Student: The target is ImmA, an M78 family Zn-dependent peptidase from Oxalobacteraceae: MALAEARPRTGVEAATKVLEHYWDGRIPIRPELIAERMKVAMVGRGAQGDDAYQFSGYFSFRDGVPTIEYNVNDPLVRRRFTVAHELGHFILGHQDAPRDYPDSFGSKNNSLVERQANQFAAELLMPAKVVKAMAFTGLTSVEALAEAFAVSKVAMGHRLSNLSLNT

The starting design is an antibody Fv: VH: QVQLVQSGAEVKKPGASVKVSCKASGYTPAVDLINWVRQAPRQGLEWMGMILLNYDFARYAQKFKDRVTMTRDTSTSTVYMELSSLRSEDTAVYYCARDQFKLRAWLESDYWGQGTLVTVSS VL: DIVMTQTPLSLSVTPGQPASISCRSSESLLDSDGETLLYWYLHKPGQPPQLLIYLVSNRASGVPDRFSGSGSGTDFTLKISRVEAEDVGVYYCMQRLQLPLTFGGGTKVEIK

Modelled complex:
Amino acid sequence: MALAEARPRTGVEAATKVLEHYWDGRIPIRPELIAERMKVAMVGRGAQGDDAYQFSGYFSFRDGVPTIEYNVNDPLVRRRFTVAHELGHFILGHQDAPRDYPDSFGSKNNSLVERQANQFAAELLMPAKVVKAMAFTGLTSVEALAEAFAVSKVAMGHRLSNLSLNT
Amino acid sequence: QVQLVQSGAEVKKPGASVKVSCKASGYTPAVDLINWVRQAPRQGLEWMGMILLNYDFARYAQKFKDRVTMTRDTSTSTVYMELSSLRSEDTAVYYCARDQFKLRAWLESDYWGQGTLVTVSS
Amino acid sequence: DIVMTQTPLSLSVTPGQPASISCRSSESLLDSDGETLLYWYLHKPGQPPQLLIYLVSNRASGVPDRFSGSGSGTDFTLKISRVEAEDVGVYYCMQRLQLPLTFGGGTKVEIK
């Protein structure tokens, strides 16, 4: 099974494989359900008493369990993107060090790794074939598509531009 | 499990309108696309248009654009096709068909209603 | 609009013999993602149309393996390896590359 082989792959290829195995076929795509089916734990951070948490999200292994942290103070659509983004790090084998590694490590490598995770998240939440199929019906409004896919208007706008559907 | 049940046959006079219903059962349609296709006697299949169940949004074939209206009632999972200014050549069996969005297969019309005969005669 | 042309218009087949139906589109049905958006439907007497083949060559659920589809670009073929009495009806090709969705004119298959 491609997910079990730990081979390098693009964010798009990785998201496609995850969707083939774990997606229930419903729109909006639920990254939290996919994470659960993949045995990835999720922990909310930033509640009262945890105000030092300033990240949008983070992926790490806790006691051997792949774990996604998300900021409970973020809007729901941002939390959904965060979960998808951190799943990308897990699936793509991005070996961000445990939390004891500082963010000061090489920014060029961080930028590439983050871009790959963003590609994964975009494909997972807004699969190209599904977005194109919905636009084919004539539903092309950024607002309507963002609502249907449960993503921000900004994210959908970028997606439509990347898919050449904004005109 | 998924079924599309259409309203019964109708007889209409030229110039009248007809409104055919198509009710989906067996699941919650978050993003469902319903097509309308007709077949006149001794003729082939003709696509009339489509509507999204959850987003009161429709596309019509140019041939029917000025005479067809498609609407929906999400509380009952029902779509409607209304064809106005009926002519004898509109005599046909009218079908609704549901498309599903698929990751690799694009769209498939897997489920069709039983058809509604509309007869236009003076 | 994309015009879909089917041949023959009708086909009279001895049971157990093969049948072949041709469909040609006025433009390529290949989309930008490398998929060819060609479908086959069967409309049996007294029933709604049923999907037989999607994306040129894939059988829909429950369709017997005696049905096969092939082709590319603008030229497509549906084959029935051994025609049975239940296969009687009108066969349609259909394209989804662009709106309006368009069907071929149909091929009536009947038993001699």

How does it sit on the target?

Tutor: Numbering each chain sequentially, VH Val31, Phe101, Leu103, Trp106 and Leu107 cover a largely nonpolar surface that includes target Trp23, Ile27, Val130, Ala133 and Met134. VH Leu33, Met50, Leu52 and Phe57 meet target Thr137 through Leu139, while VL Leu99 and Leu101 rest against target Phe136. Salt bridges join VH Arg104 to target Glu20, and VL Asp33 to target Lys129 and Lys132. All structures and binding effects here are computed, with none measured by experiment.

Student: With that as the reference, what does VH Leu33Gln + VH Arg59Ser do?

Tutor: It comes out behind in the prediction. VH Leu33 lay against target Thr137, and VH Arg59 skimmed target Phe136 through Gly138. The variant cannot be placed reliably. A polar glutamine may suit the threonine's methyl group less well, but either change could be responsible.

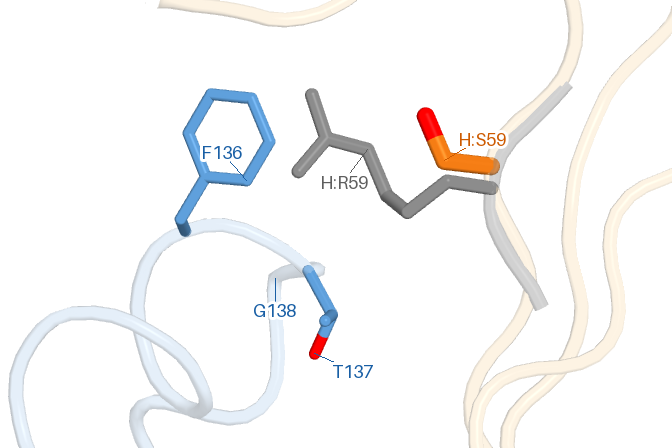
VH Arg59Ser is overlaid on the reference pose beside target Phe136, Thr137 and Gly138, with the old side chain gray, the new one orange and target residues blue. Throughout, dashed lines are the polar contacts of just the one model drawn; the description keeps to bonds found in a majority of the models.

Student: What about VH Trp106Gly + VL Ser32Gly?

Tutor: This variant comes out ahead in the prediction and becomes the reference. The tryptophan pressed against target Lys132, Ala133 and Phe136, whereas glycine only grazes target Lys129 and Ala133. VL position 32 has no lasting contact either way. Lost contact does not explain a gain, though removing the bulky ring might let the loop settle better.

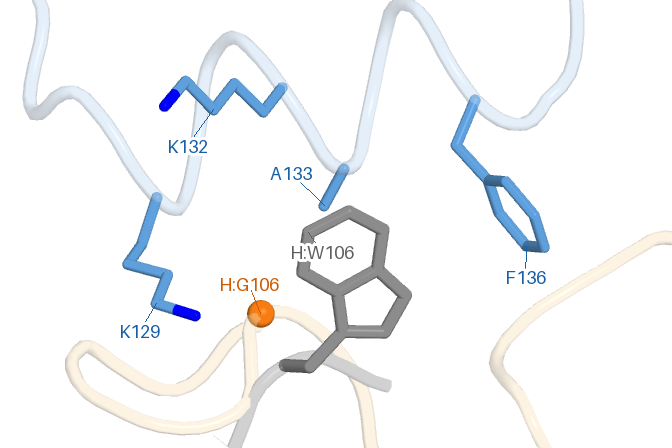
VH Trp106Gly is shown with target Lys129, Lys132, Ala133 and Phe136.

Student: And VL Leu101Phe?

Tutor: The prediction puts it far behind. Leucine sat against target Phe136, and with phenylalanine no dependable binding arrangement emerges. Aromatic rings can pair well, but this space probably cannot take a larger, stiffer side chain.

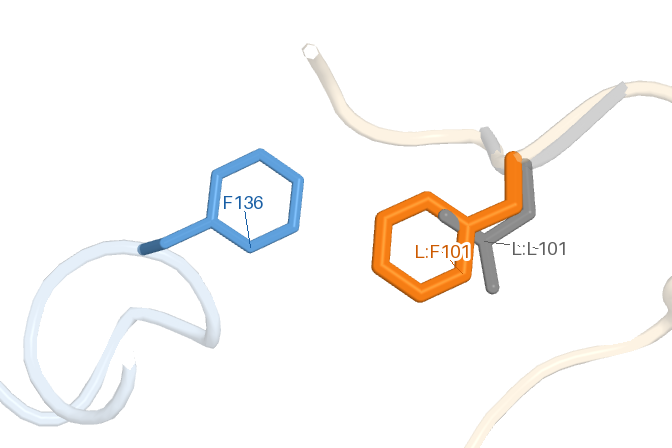
VL Leu101Phe is overlaid on the reference pose beside target Phe136.

Student: How does VH Leu52Asp + VH Leu53Thr fare?

Tutor: It falls behind in the prediction. VH Leu52 touched target Met134 and Leu139, while VH Leu53 had no regular partner. The variant's placement is uncertain, but burying a carboxylate against those greasy side chains is the likely cost.

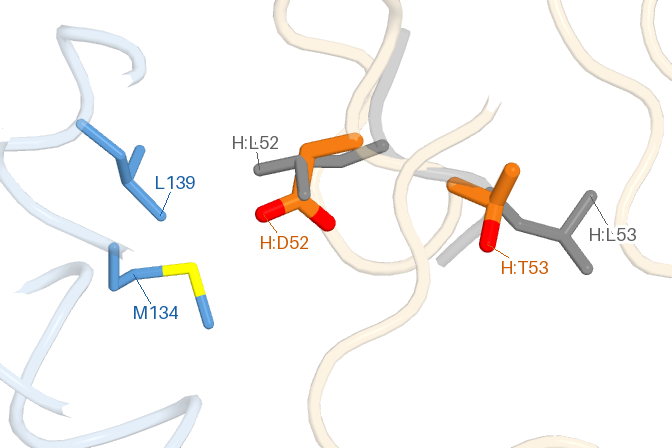
VH Leu52Asp + VH Leu53Thr is overlaid on the reference pose near target Met134 and Leu139.

Student: What happens with VH Tyr55His + VL Arg96Asn?

Tutor: That pair comes out far behind in the prediction. VH Tyr55 lay along target Glu147 and Ala148, hydrogen bonding to the latter's backbone, and VL Arg96 brushed target Phe136. The new contacts cannot be trusted. Histidine may be too short to keep that bond, although its effect is not isolated.

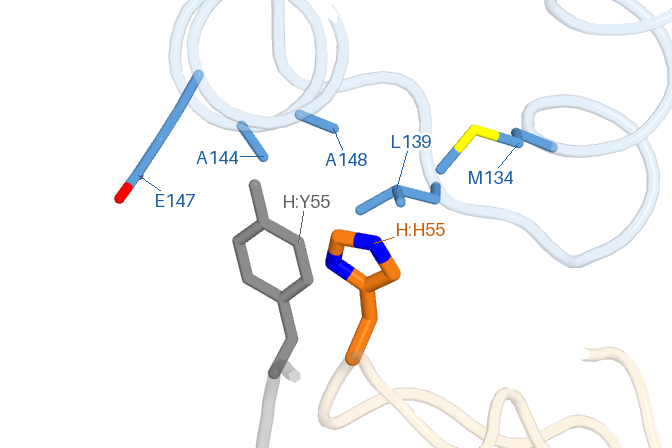
VH Tyr55His is shown with target Met134, Leu139, Ala144, Glu147 and Ala148.

Student: And VH Leu53Thr + VH Ala105Ser + VL Arg96Gln?

Tutor: It comes out ahead in the prediction, so all three changes enter the reference. Glutamine settles against target Phe136, which arginine only brushed. Neither VH position engages the target consistently, before or after. A shorter, neutral side chain plausibly suits a ring with lysines nearby, but the credit belongs to the set. Since VH Thr53 is tolerated here, suspicion for the earlier loss falls more on VH Asp52.

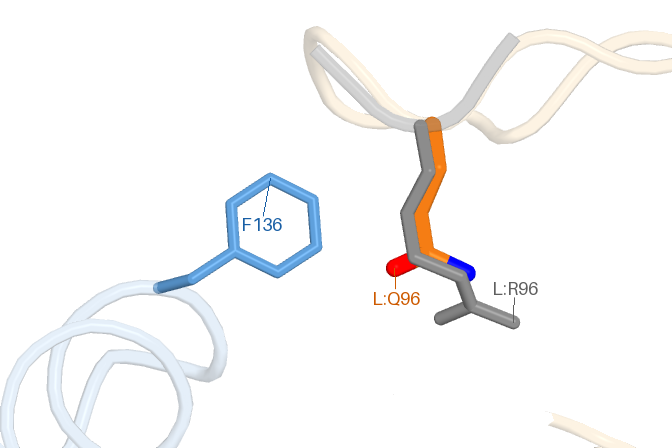
VL Arg96Gln is shown beside target Phe136.

Student: What does VH Arg104Asp + VL Leu101Trp do?

Tutor: In the prediction it lands far behind. In this reference VH Arg104 no longer bridges to target Glu20 and only grazes target Lys129, as does the aspartate. Tryptophan loses the leucine's contact with target Phe136, and VL Gln96 loses that ring too, although VH Tyr55 gains target Glu147. Together with the phenylalanine result, this suggests VL position 101 has little spare room. Aspartate might also be repelled by target Glu20.

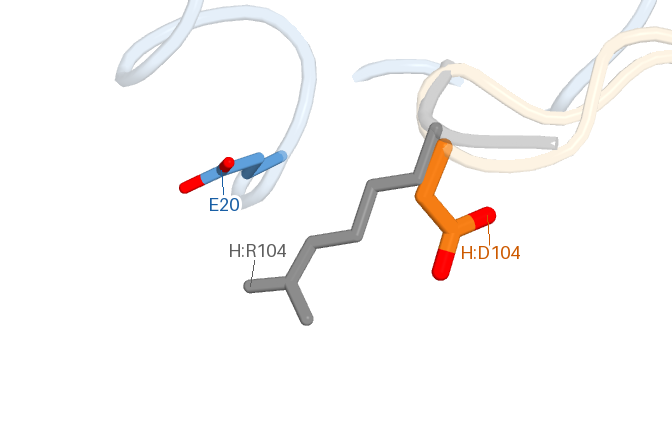
VH Arg104Asp is shown with target Glu20.

Student: How about VH Gly106Trp + VL Gln96Arg?

Tutor: Restoring these starting residues comes out behind in the prediction. Tryptophan covers target Lys129, Ala133 and Phe136, and both it and VH Leu103 gain hydrogen bonds to that lysine. Arginine, however, keeps only faint contact with target Phe136. More contact evidently need not mean a better design, and the reference keeps glycine and glutamine.

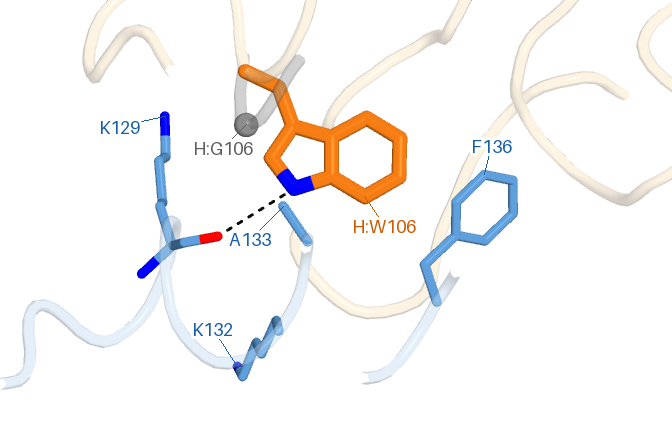
VH Gly106Trp is shown with target Lys129, Lys132, Ala133 and Phe136.

Student: And VL Gly32Ser?

Tutor: This reversion comes out ahead in the prediction and is kept. Serine lightly touches target Lys132, where glycine had no stable contact. That is a thin explanation, though serine may also steady the loop carrying VL Asp33. The result suggests that the earlier paired gain came from VH Trp106Gly.

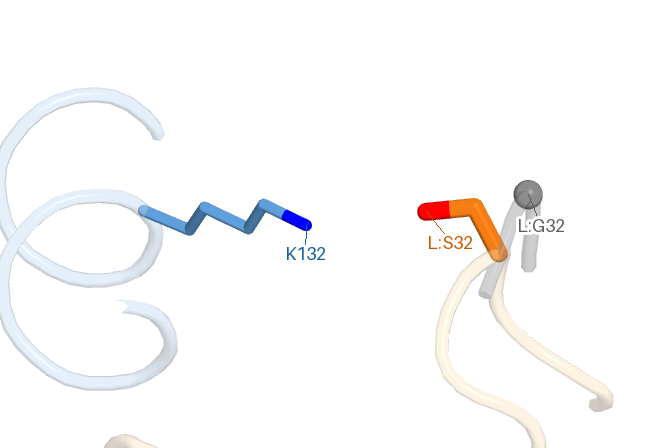
VL Gly32Ser is shown beside target Lys132.

Student: What about VH Phe57Pro + VH Ala58Thr + VL Glu35Asp?

Tutor: The prediction has it about level, so the reference stands. Proline keeps phenylalanine's contact with target Gly138 and adds Leu139, while VH position 58 remains uninvolved. VL Asp35 forms a salt bridge with target Lys129, which glutamate scarcely reached. VH Arg59 moves its hydrogen bond from the backbone of target Thr137 to that of Phe136. Gains and costs may cancel.

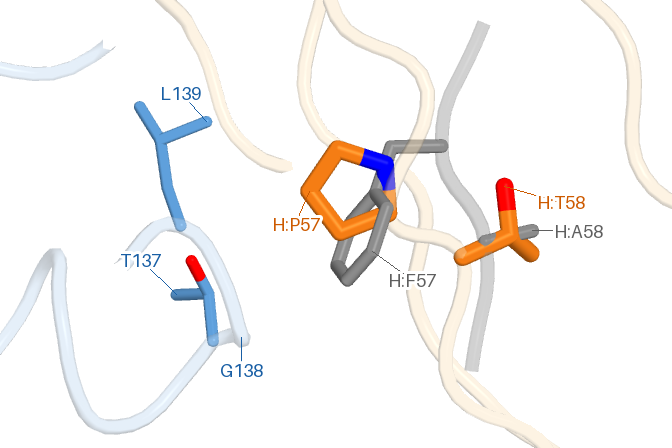
VH Phe57Pro + VH Ala58Thr is shown with target Thr137, Gly138 and Leu139.

Student: How does VH Arg59Leu + VL Gln98Phe + VL Leu99Tyr do?

Tutor: It comes out far behind in the prediction, with no reliable placement. VH Arg59 bonded to the backbone of target Thr137, which a leucine side chain cannot do. VL Leu99 leaned on target Phe136 and VL Gln98 skimmed it, so two new rings might crowd that spot. These causes cannot be separated.

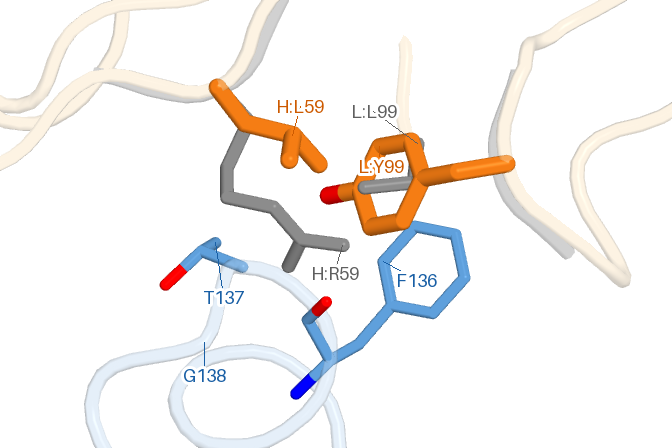
VL Leu99Tyr + VH Arg59Leu is overlaid on the reference pose near target Phe136, Thr137 and Gly138.

Student: And VH Gly106Asp + VL Asp33Glu?

Tutor: The prediction places this far behind. VL Asp33 bridged target Lys129 and Lys132, but glutamate holds only Lys132. VH Asp106 still grazes target Lys129 and loses glycine's light touch on Ala133. The binder also shifts, making some new contacts but parting VH Val31 from target Met134 and VH Leu52 from target Leu139. Either the longer acid or the charge replacing glycine could be upsetting the fit.

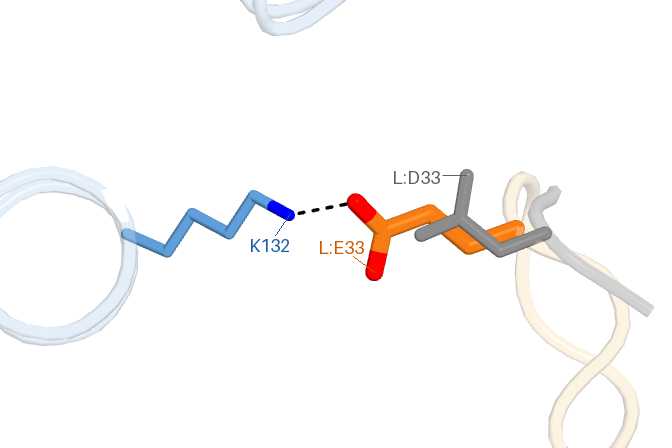
VL Asp33Glu is shown by target Lys132, with the old binder overlaid on the new pose.

Student: What comes of VH Leu52Asp + VH Phe57Pro?

Tutor: It ends up far behind in the prediction. VH Leu52 nestled among target Met134, Thr137 and Leu139, and VH Phe57 covered target Gly138. The variant has no convincing pose to inspect. Proline appeared in a level variant, whereas both variants with this aspartate lose, so charge in the hydrophobic patch is the likelier problem.

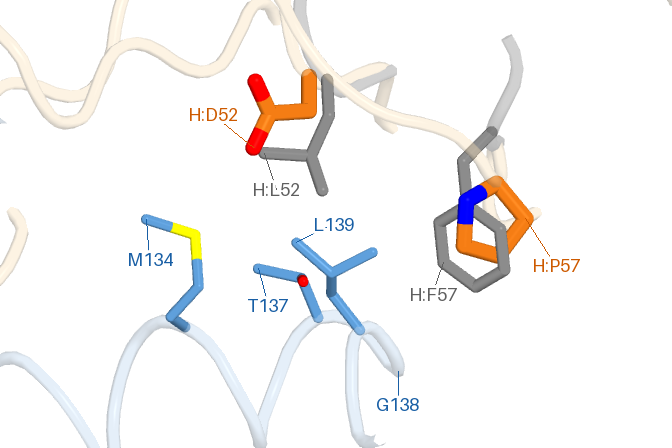
VH Phe57Pro + VH Leu52Asp is overlaid on the reference pose near target Met134, Thr137, Gly138 and Leu139.

Student: And VH Ser109Ile + VL Glu35Asp?

Tutor: This pair comes out ahead in the prediction and joins the reference. Aspartate again turns a marginal contact with target Lys129 into a salt bridge, presumably because the shorter chain positions its charge better. Neither residue at VH position 109 holds onto the target, though an indirect contribution remains possible.

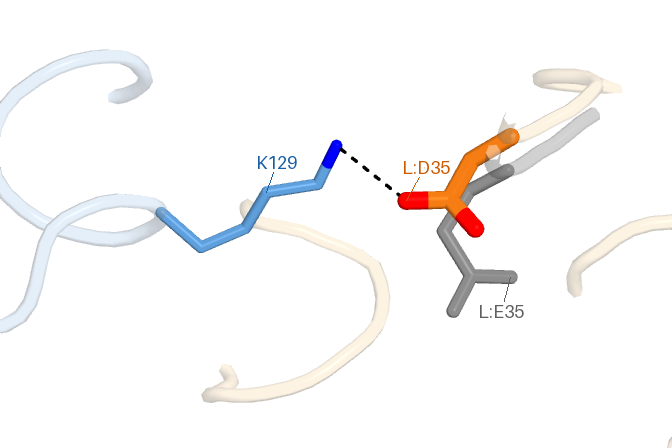
VL Glu35Asp is shown beside target Lys129.

Student: What about VH Leu33Phe + VH Phe101Met + VH Arg104Ile?

Tutor: It falls far behind in the prediction. VH Phe101 spanned target Ile27, Val130, Ala133 and Met134; methionine gives up Ile27 and Met134 while picking up Lys129. VH Phe33 keeps target Thr137 and adds Ala133, and VH Ile104 makes only glancing contacts. Despite gains around target Trp23 and Gly25, VH Thr28 loses its hydrogen bond to target Arg26, VH Leu52 leaves target Leu139, and VL Asp31 loses its bridge to target Lys129. Reshaping the center probably disturbs the edges, though no single change is proven responsible.

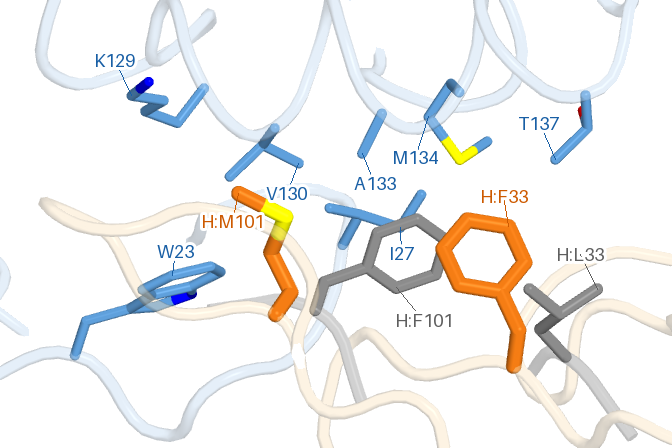
VH Phe101Met + VH Leu33Phe is shown with target residues including Ile27, Val130, Ala133, Met134 and Thr137.

Student: And VH Arg104Phe?

Tutor: It comes out roughly even in the prediction and is not adopted. Arginine only grazed target Lys129, while phenylalanine lies against target Thr16 and Glu20. VH Phe57 gains target Leu139, but VH Thr28 loses its bond to target Arg26 and VH Leu103 leaves target Pro127, which may offset the gains.

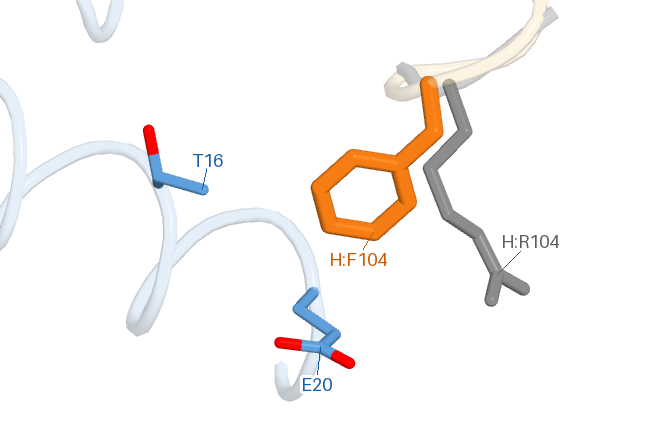
VH Arg104Phe is shown with target Thr16 and Glu20.

Student: Which design is best overall?

Tutor: The current reference, which comes out far ahead of the start in the prediction and has a confidently modeled interface. It carries VH Leu53Thr + VH Ala105Ser + VH Trp106Gly + VH Ser109Ile + VL Glu35Asp + VL Arg96Gln: VH: QVQLVQSGAEVKKPGASVKVSCKASGYTPAVDLINWVRQAPRQGLEWMGMILTNYDFARYAQKFKDRVTMTRDTSTSTVYMELSSLRSEDTAVYYCARDQFKLRSGLEIDYWGQGTLVTVSS VL: DIVMTQTPLSLSVTPGQPASISCRSSESLLDSDGDTLLYWYLHKPGQPPQLLIYLVSNRASGVPDRFSGSGSGTDFTLKISRVEAEDVGVYYCMQQLQLPLTFGGGTKVEIK

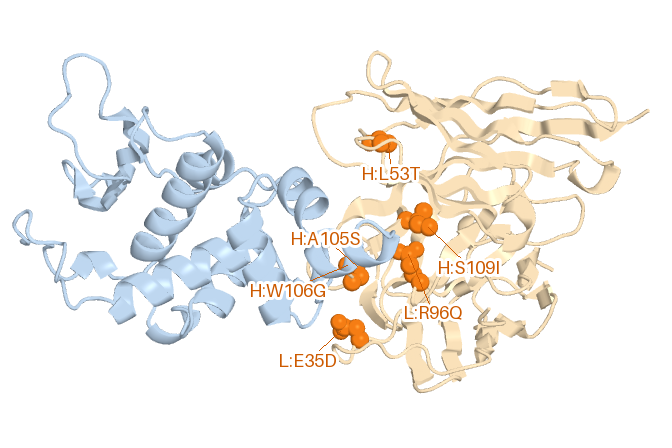
The whole final complex is shown with the target pale blue, the binder pale orange and side chains that differ from the start as orange spheres.

Student: So what does this target want from a binder?

Tutor: The predictions favor a hydrophobic center, with aromatic VH Phe101 over target Ile27, Val130 and Met134, VH Val31 and Leu103 alongside, and VH Leu52 against target Met134 and Leu139. Around target Phe136 they favor moderate size, as in VL Leu99, Leu101 and neutral Gln96. Short acids, VL Asp31, Asp33 and Asp35, meet the positive patch of target Lys129 and Lys132, with serine preferred over glycine at VL position 32. VH Tyr55 and Arg59 supply hydrogen bonds to the target backbone, and glycine fares best of the residues tried at VH position 106.

They argue most directly against an aromatic ring at VL position 101. Combined changes also caution against an acid at VH position 52, bulk or negative charge at VH position 106, and a longer acid at VL position 33.